User: The target is a rhodanese-related sulfurtransferase from Bacillales.

Target sequence: MDILNWLEHWFHNNCNGDWEHCHGIRIGTLDNPGWCVEISLFETYLEDSPFRNVKIERSNDDWIHCTAEDNVFKGYGGVKNLEEILNIFRKWASG

Starting nanobody, numbered sequentially along the chain: EVQLVESGGGLVQAGGSLGLSCSASGLIDTIKLMGWYRQAPGKQREFVARITDKGRTTYADTVKGRFTISRDNAKNTVYLQMNSLKPEDTAVYYCSSYTSEGEDYWGQGTLVTVSS

The two are predicted to dock like this:
Amino acid sequence: MDILNWLEHWFHNNCNGDWEHCHGIRIGTLDNPGWCVEISLFETYLEDSPFRNVKIERSNDDWIHCTAEDNVFKGYGGVKNLEEILNIFRKWASG
Amino acid sequence: EVQLVESGGGLVQAGGSLGLSCSASGLIDTIKLMGWYRQAPGKQREFVARITDKGRTTYADTVKGRFTISRDNAKNTVYLQMNSLKPEDTAVYYCSSYTSEGEDYWGQGTLVTVSS
Repeated sequence: MDILNWLEHWFHNNCNGDWEHCHGIRIGTLDNPGWCVEISLFETYLEDSPFRNVKIERSNDDWIHCTAEDNVFKGYGGVKNLEEILNIFRKWASG
Repeated sequence: EVQLVESGGGLVQAGGSLGLSCSASGLIDTIKLMGWYRQAPGKQREFVARITDKGRTTYADTVKGRFTISRDNAKNTVYLQMNSLKPEDTAVYYCSSYTSEGEDYWGQGTLVTVSS
């Protein structure tokens, strides 16, 4: 299953008529440049689940920082790292 | 694969109660969520209630306070206790599961009819 289809399924399975209005998923850009991914874990099966922080620095354009503090998954990365950030989330959510 | 079998549907008077159950079999260790959806004639299937593998529950606003989802891990069975039933609760109720592989599985559905 490709990562976007997987994310759509995950998102839909967390919708309850309220969560998707108050929480949800946000993907945006950084000034550096790069990507910012924020996924609310509140009321999901990942709420309060342990996450091992990810810090990968390969170059100025190729880097990833992921955390899951306060029930929000936060993934930051370089211009080419969006899919990799989402796959880090997928691997954790599938474990 | 996961297989889901619902039971407990039937005819009930408004204000009454009914319990549904859903037995899971197959690769049950992969299940992250189990829940209930319903579909009334001519309408879209809608979310009713969900329970996580850790026991966290959530409900649609239309059923909060009236319906309770629960889980018996030993029997791999999820229950939906429906109280204070209304005619608008009439629908086919489907058990669902969501797995670690990102796959959805559905039961055959069980009809609940609430007469006024």

Reply: All structures and binding outcomes here are computer predictions, not measurements.

User: In the binder's CDR2, K54 hydrogen-bonds to target Y45 and S49, R56 forms a salt bridge with E47, and T58 bonds to N16. Does K54F+R56H+T58Y weaken or strengthen the association?

Reply: It is predicted to weaken it greatly, leaving no reliable binding pose. Removing positive charge beside an acidic patch may contribute.

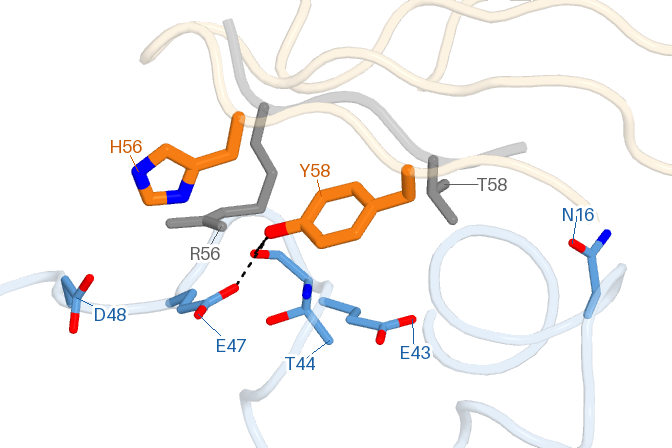
R56H and T58Y near target N16, E43 and E47, with old side chains gray, new ones orange and target residues blue. Only one of the repeated predictions is pictured each time, with dashes for its possible hydrogen bonds; some don't hold up in repeat predictions, and the text doesn't count them.

User: Binder R50 bonds to the backbone of target N13 and C15, while Y59 has no stable contact. Is R50Y+Y59F likely to make the binder stickier?

Reply: No, likely far less sticky, with no convincing placement. Tyrosine may be unable to reproduce arginine's backbone bonds.

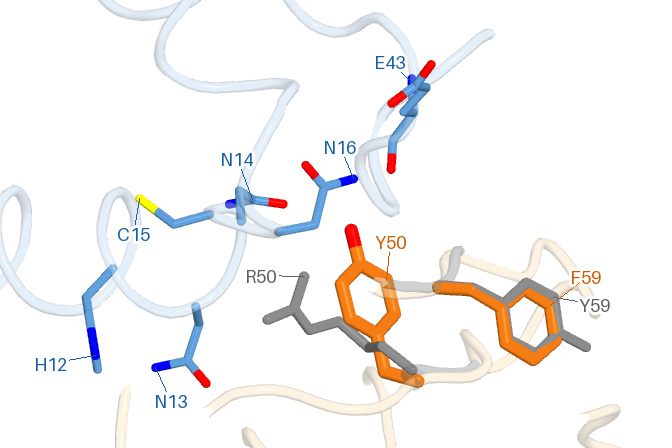
R50Y+Y59F overlaid on the earlier pose, near target N13, N14 and C15.

User: Binder K32 touches target Y45 and G95, and Y98 nestles among H9, W10, N13 and Y45. Would K32F+Y59G+Y98K compromise the hold?

Reply: Yes, probably severely, and no dependable complex emerges. Putting a charge into that largely aromatic patch is a plausible cause.

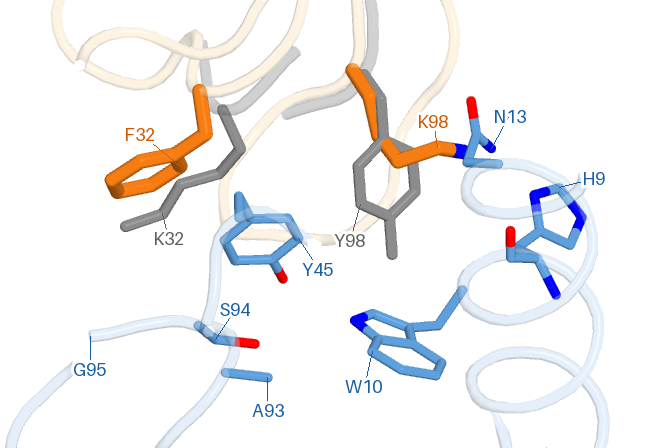
Y98K and K32F overlaid on the earlier pose, near target W10, Y45 and G95.

User: Binder L33 rests against target N13 and Y45. Does K32V+L33H+Y98Q do anything to binding at all?

Reply: Yes, predicted binding drops sharply and the pose is uncertain. Each replaced residue touches target Y45, so packing there probably suffers.

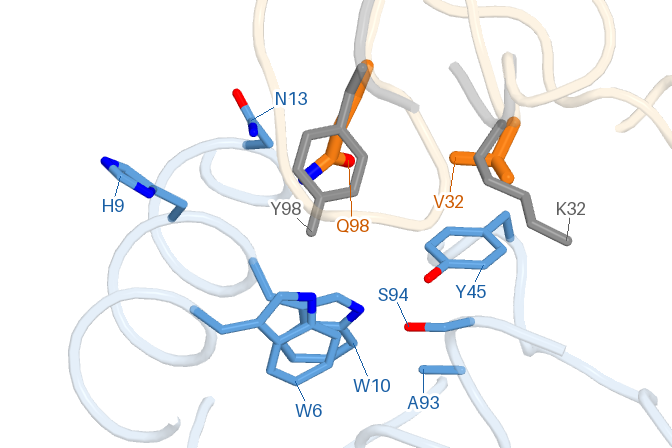
Y98Q and K32V near target H9, W10 and Y45.

User: Does K32H+L33Y+T58S, at positions facing target Y45, N13 and N16, weaken or strengthen the association?

Reply: Neither, by prediction, so the starting design remains the template. Binder H32 keeps target Y45 and bonds to A93's backbone, Y33 adds bonds to N14 and Y45's backbone, and S58 only grazes N16. Gains and losses may cancel.

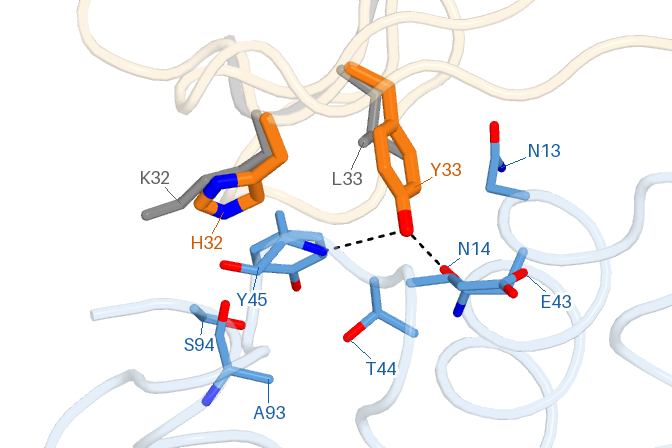
L33Y and K32H near target N14, Y45 and A93.

User: Binder S100, in CDR3, touches target S94, and L33, in CDR1, meets N13 and Y45. Is L33D+S100N likely to make the binder stickier?

Reply: Yes, likely stickier, and this becomes the template. D33 hydrogen-bonds to target N13 while staying against Y45, N100 adds a bond to S94's backbone, and Y98 gains one to W10's. These apparently outweigh bonds lost from binder R50, T58 and D104, though neither swap can be credited alone.

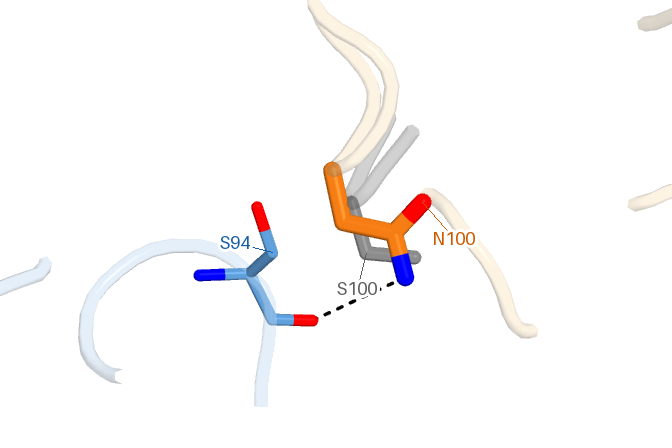
S100N beside target S94.

User: Binder Y98 and N100 now bond to target W10 and S94, and E103 brushes M1. Would Y98F+N100G+E103Y compromise the hold?

Reply: Unlikely; the hold is predicted to tighten, and all three swaps join the template. F98 loses the bond to target W10 but keeps the ring's packing, G100's backbone bonds to W6 and S94, and Y103 lies against M1. Glycine may help the loop settle, while tyrosine offers methionine a broad surface.

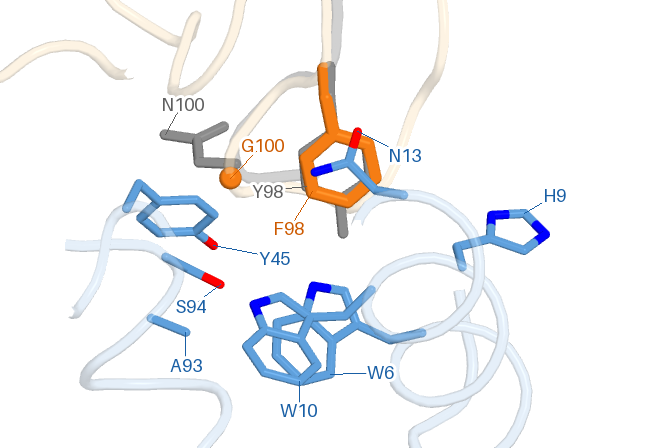
Y98F and N100G near target W6, W10, Y45 and S94.

User: Binder F98 sits among target H9, W10, N13 and Y45, with Y103 on M1. Does F98M+Y103L affect binding at all?

Reply: Yes, it greatly weakens modelled binding, and no clear pose remains. Hydrophobicity alone may not replace flat rings here.

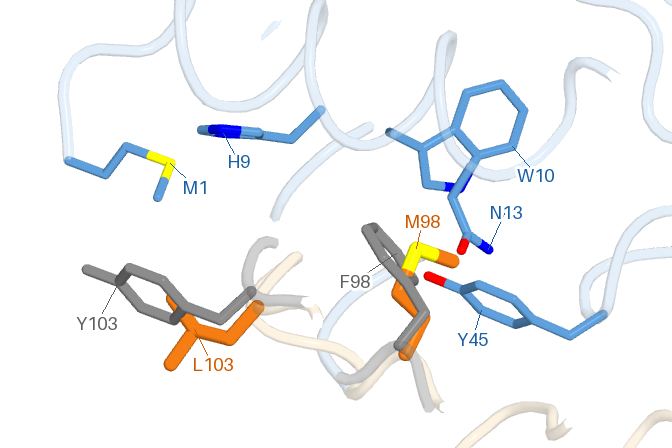
F98M+Y103L near target M1, W10 and Y45.

User: Binder D33 bonds to target N13, T52 touches Y45, and Y103 covers M1. Does D33T+T52S+Y103L weaken or strengthen the association?

Reply: It weakens the computed association markedly. T33 and S52 still meet target Y45, but the bond from position 33 to N13 goes, L103 hardly reaches M1, and G102 loses its bond to H9. Those losses probably outweigh binder R50's added contacts.

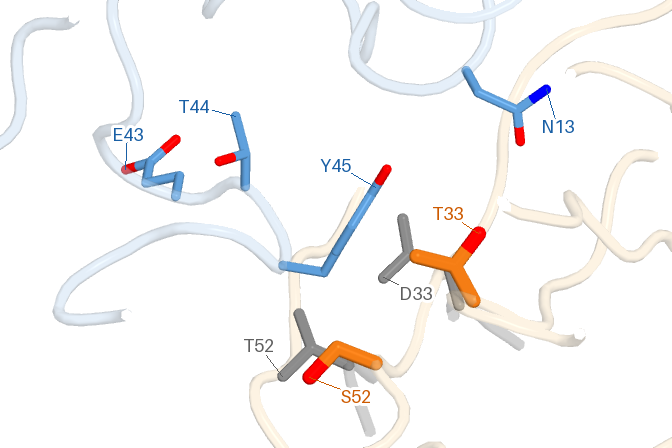
D33T and T52S near target N13 and Y45.

User: Binder I28 has no lasting contact, R50 bonds to the backbone of target N13 and E43, and K54 bonds to Y45 and S49. Is I28T+R50K+K54S likely to make the binder stickier?

Reply: No, likely unchanged, so the template stays. T28 makes no lasting contact either, while K50 bonds to target N14 and S54 to D48. It looks like an even exchange of polar partners.

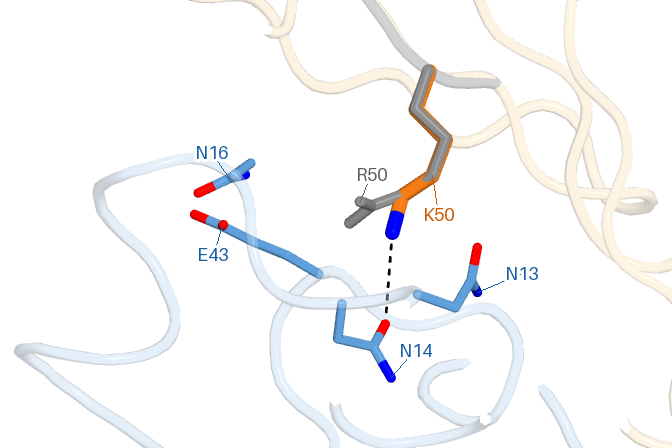
R50K near target N13, N14 and E43.

User: Binder F98 occupies the patch around target W10, and D104 skims N13. Would F98W+D104L compromise the hold?

Reply: Yes, a large loss is expected. W98 reaches target W6 but leaves H9, and L104 still only skims N13. The larger ring may fit poorly, though the leucine could also matter.

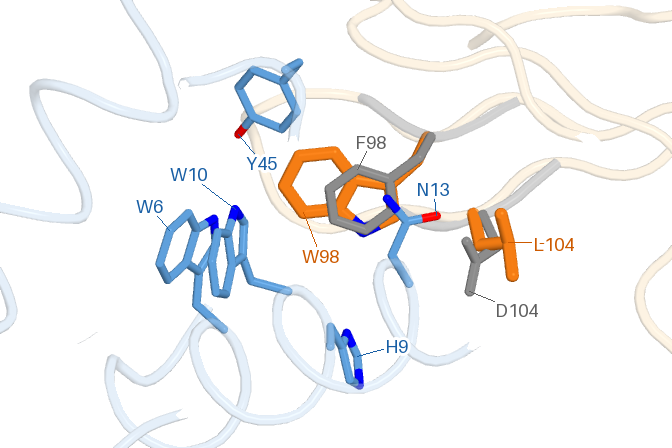
F98W+D104L near target W6, H9 and N13.

User: Binder D33 meets target N13 and Y45, T58 lightly touches N16 and E43, and Y103 rests on M1. Does D33N+T58N+Y103E do anything to binding?

Reply: Yes, predicted binding is much weaker. N33 keeps the bond to target N13 but leaves Y45, N58 stays marginal, and E103 loses M1. Reduced packing is a likely cause.

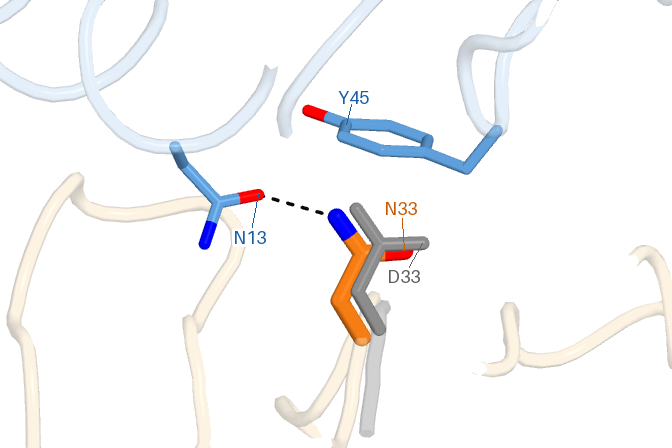
D33N beside target N13 and Y45.

User: Binder R50 bonds to target N13 and E43, K54 bonds to Y45 and S49, and D104 grazes N13. Does R50K+K54S+D104T weaken or strengthen the association?

Reply: It is predicted to strengthen it, making this the template. K50 bonds to target N14, S54 bonds to and presses against D48, and K32 gains contact with S94. The first two swaps are neutral alongside I28T, which suggests that D104T helps or I28T hurts. T104 has no stable target contact, so its contacts don't explain a benefit.

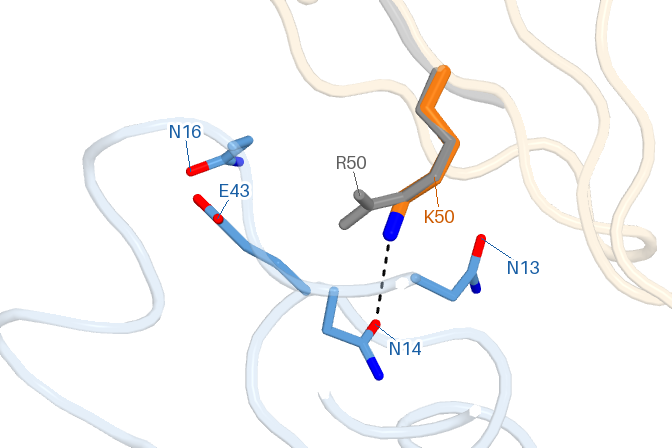
R50K near target N13, N14, N16 and E43.

User: Binder R56 forms salt bridges with target E47 and D48, and G102's backbone bonds to H9. Is R56Y+G102I likely to make the binder stickier?

Reply: No, likely much less sticky. Y56 still touches target E47 and D48, and I102 adds packing on M1 and H9, but S54 loses D48 and D33 loses Y45. A neutral ring probably cannot replace the charge pairing.

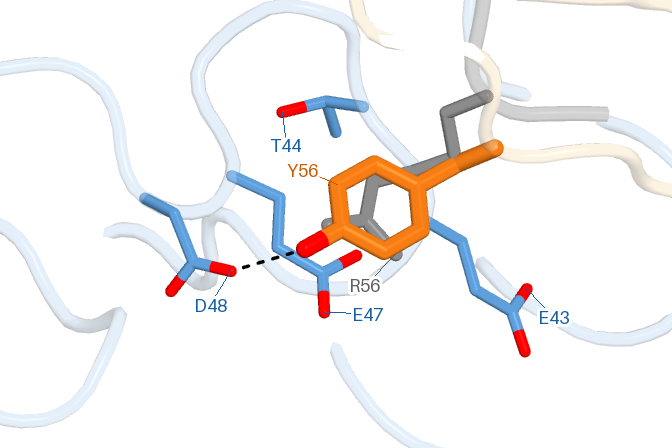
R56Y near target E43, E47 and D48.

User: Binder T52 leans on target Y45. Would T52G+R56Y+G102H compromise the hold?

Reply: Yes, probably badly, with no trustworthy pose to inspect. Losing both threonine's packing and arginine's charge could explain it.

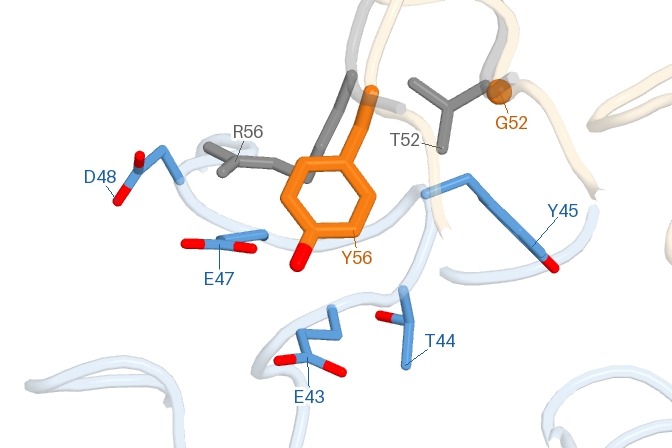
R56Y and T52G near target Y45, E47 and D48.

User: Binder D33 and K50 bond to target N13 and N14, and Y103 contacts M1. Does D33F+K50R+Y103D change binding at all?

Reply: Yes, computed binding falls steeply. F33 touches target N13 and Y45 without a hydrogen bond, R50 bonds to N13's backbone, and D103 scarcely meets M1. The lost aspartate bond and tyrosine packing may both count.

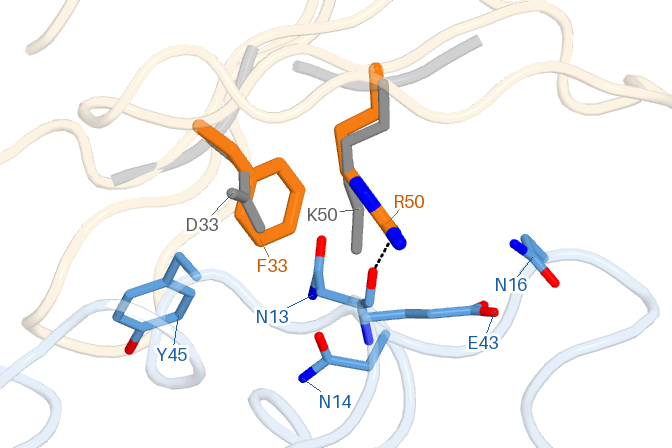
K50R and D33F near target N13, N14 and Y45.

User: Binder S54 bonds to target D48, E101 brushes M1 and W6, and G102 bonds to H9. Does S54A+E101N+G102Q weaken or strengthen the association?

Reply: It is expected to weaken it greatly, and the binder finds no definite placement. Alanine lacks serine's hydroxyl, and replacing glycine may strain CDR3.

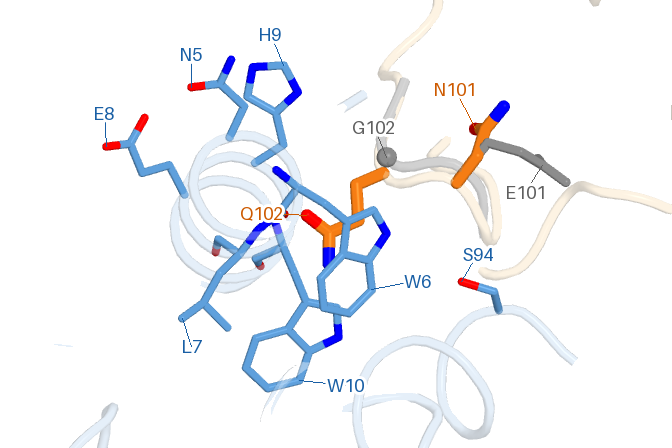
G102Q and E101N overlaid on the earlier pose, near target W6 and H9.

User: Binder F98 contacts target H9, W10, N13 and Y45, and Y103 contacts M1. Is F98T+Y103A likely to make the binder stickier?

Reply: No, likely far less sticky. T98 retains only target N13, A103 loses M1, and D33 lets go of N13 and Y45. The small side chains probably leave these surfaces uncovered.

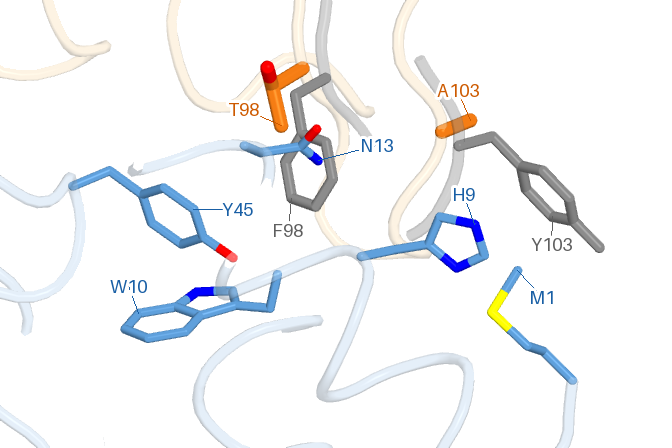
F98T+Y103A near target M1, W10, N13 and Y45.

User: Would S54E+F98L+Y103S, changing those same rings and the serine facing target D48, compromise the hold?

Reply: Yes, the predicted loss is large, with no credible pose. Glutamate may repel target D48, compounding the removal of both rings.

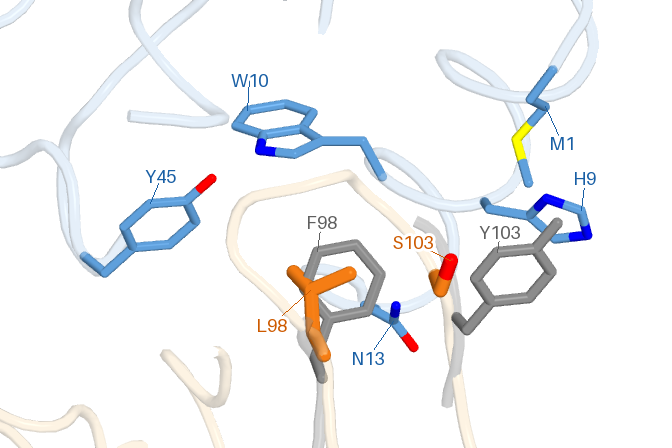
F98L and Y103S near target M1, H9, W10 and Y45.

User: Which design comes out best overall?

Reply: The one carrying L33D+R50K+K54S+Y98F+S100G+E103Y+D104T. It is predicted to bind far better than the start, with a confidently modelled interface.

Its sequence: EVQLVESGGGLVQAGGSLGLSCSASGLIDTIKDMGWYRQAPGKQREFVAKITDSGRTTYADTVKGRFTISRDNAKNTVYLQMNSLKPEDTAVYYCSSFTGEGYTYWGQGTLVTVSS

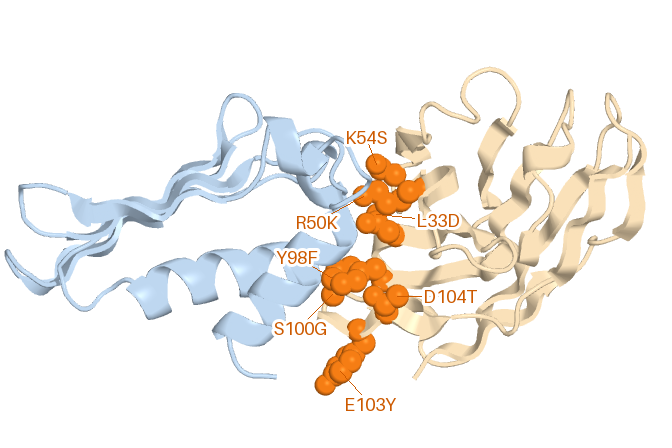
The whole final complex, with the target pale blue, the binder pale orange and side chains that differ from the start as orange spheres.

User: What does this target want from a binder?

Reply: The predictions favor aromatic packing from CDR3: phenylalanine at 98 against target H9, W10, N13 and Y45, and tyrosine at 103 on M1. Between them, glycines at 100 and 102 offer backbone bonds to target W6, S94 and H9. Binder K32, D33 and T52 gather around target Y45, with D33 also bonding to N13. In CDR2, the predictions favor arginine at 56 opposite target E47 and D48, and accept lysine or arginine at 50 and serine or lysine at 54.

They disfavor designs with a nonaromatic residue or tryptophan at 98, a larger residue at 102, or the loss of R56, D33 or Y103. Because the swaps come in groups, each preference is an inference; every replacement of D33, for example, also removes Y103. Overall, the predictions favor well-fitted rings on the target's nonpolar surfaces, hydrogen-bonding partners at its asparagines, and positive charge at its acidic patch.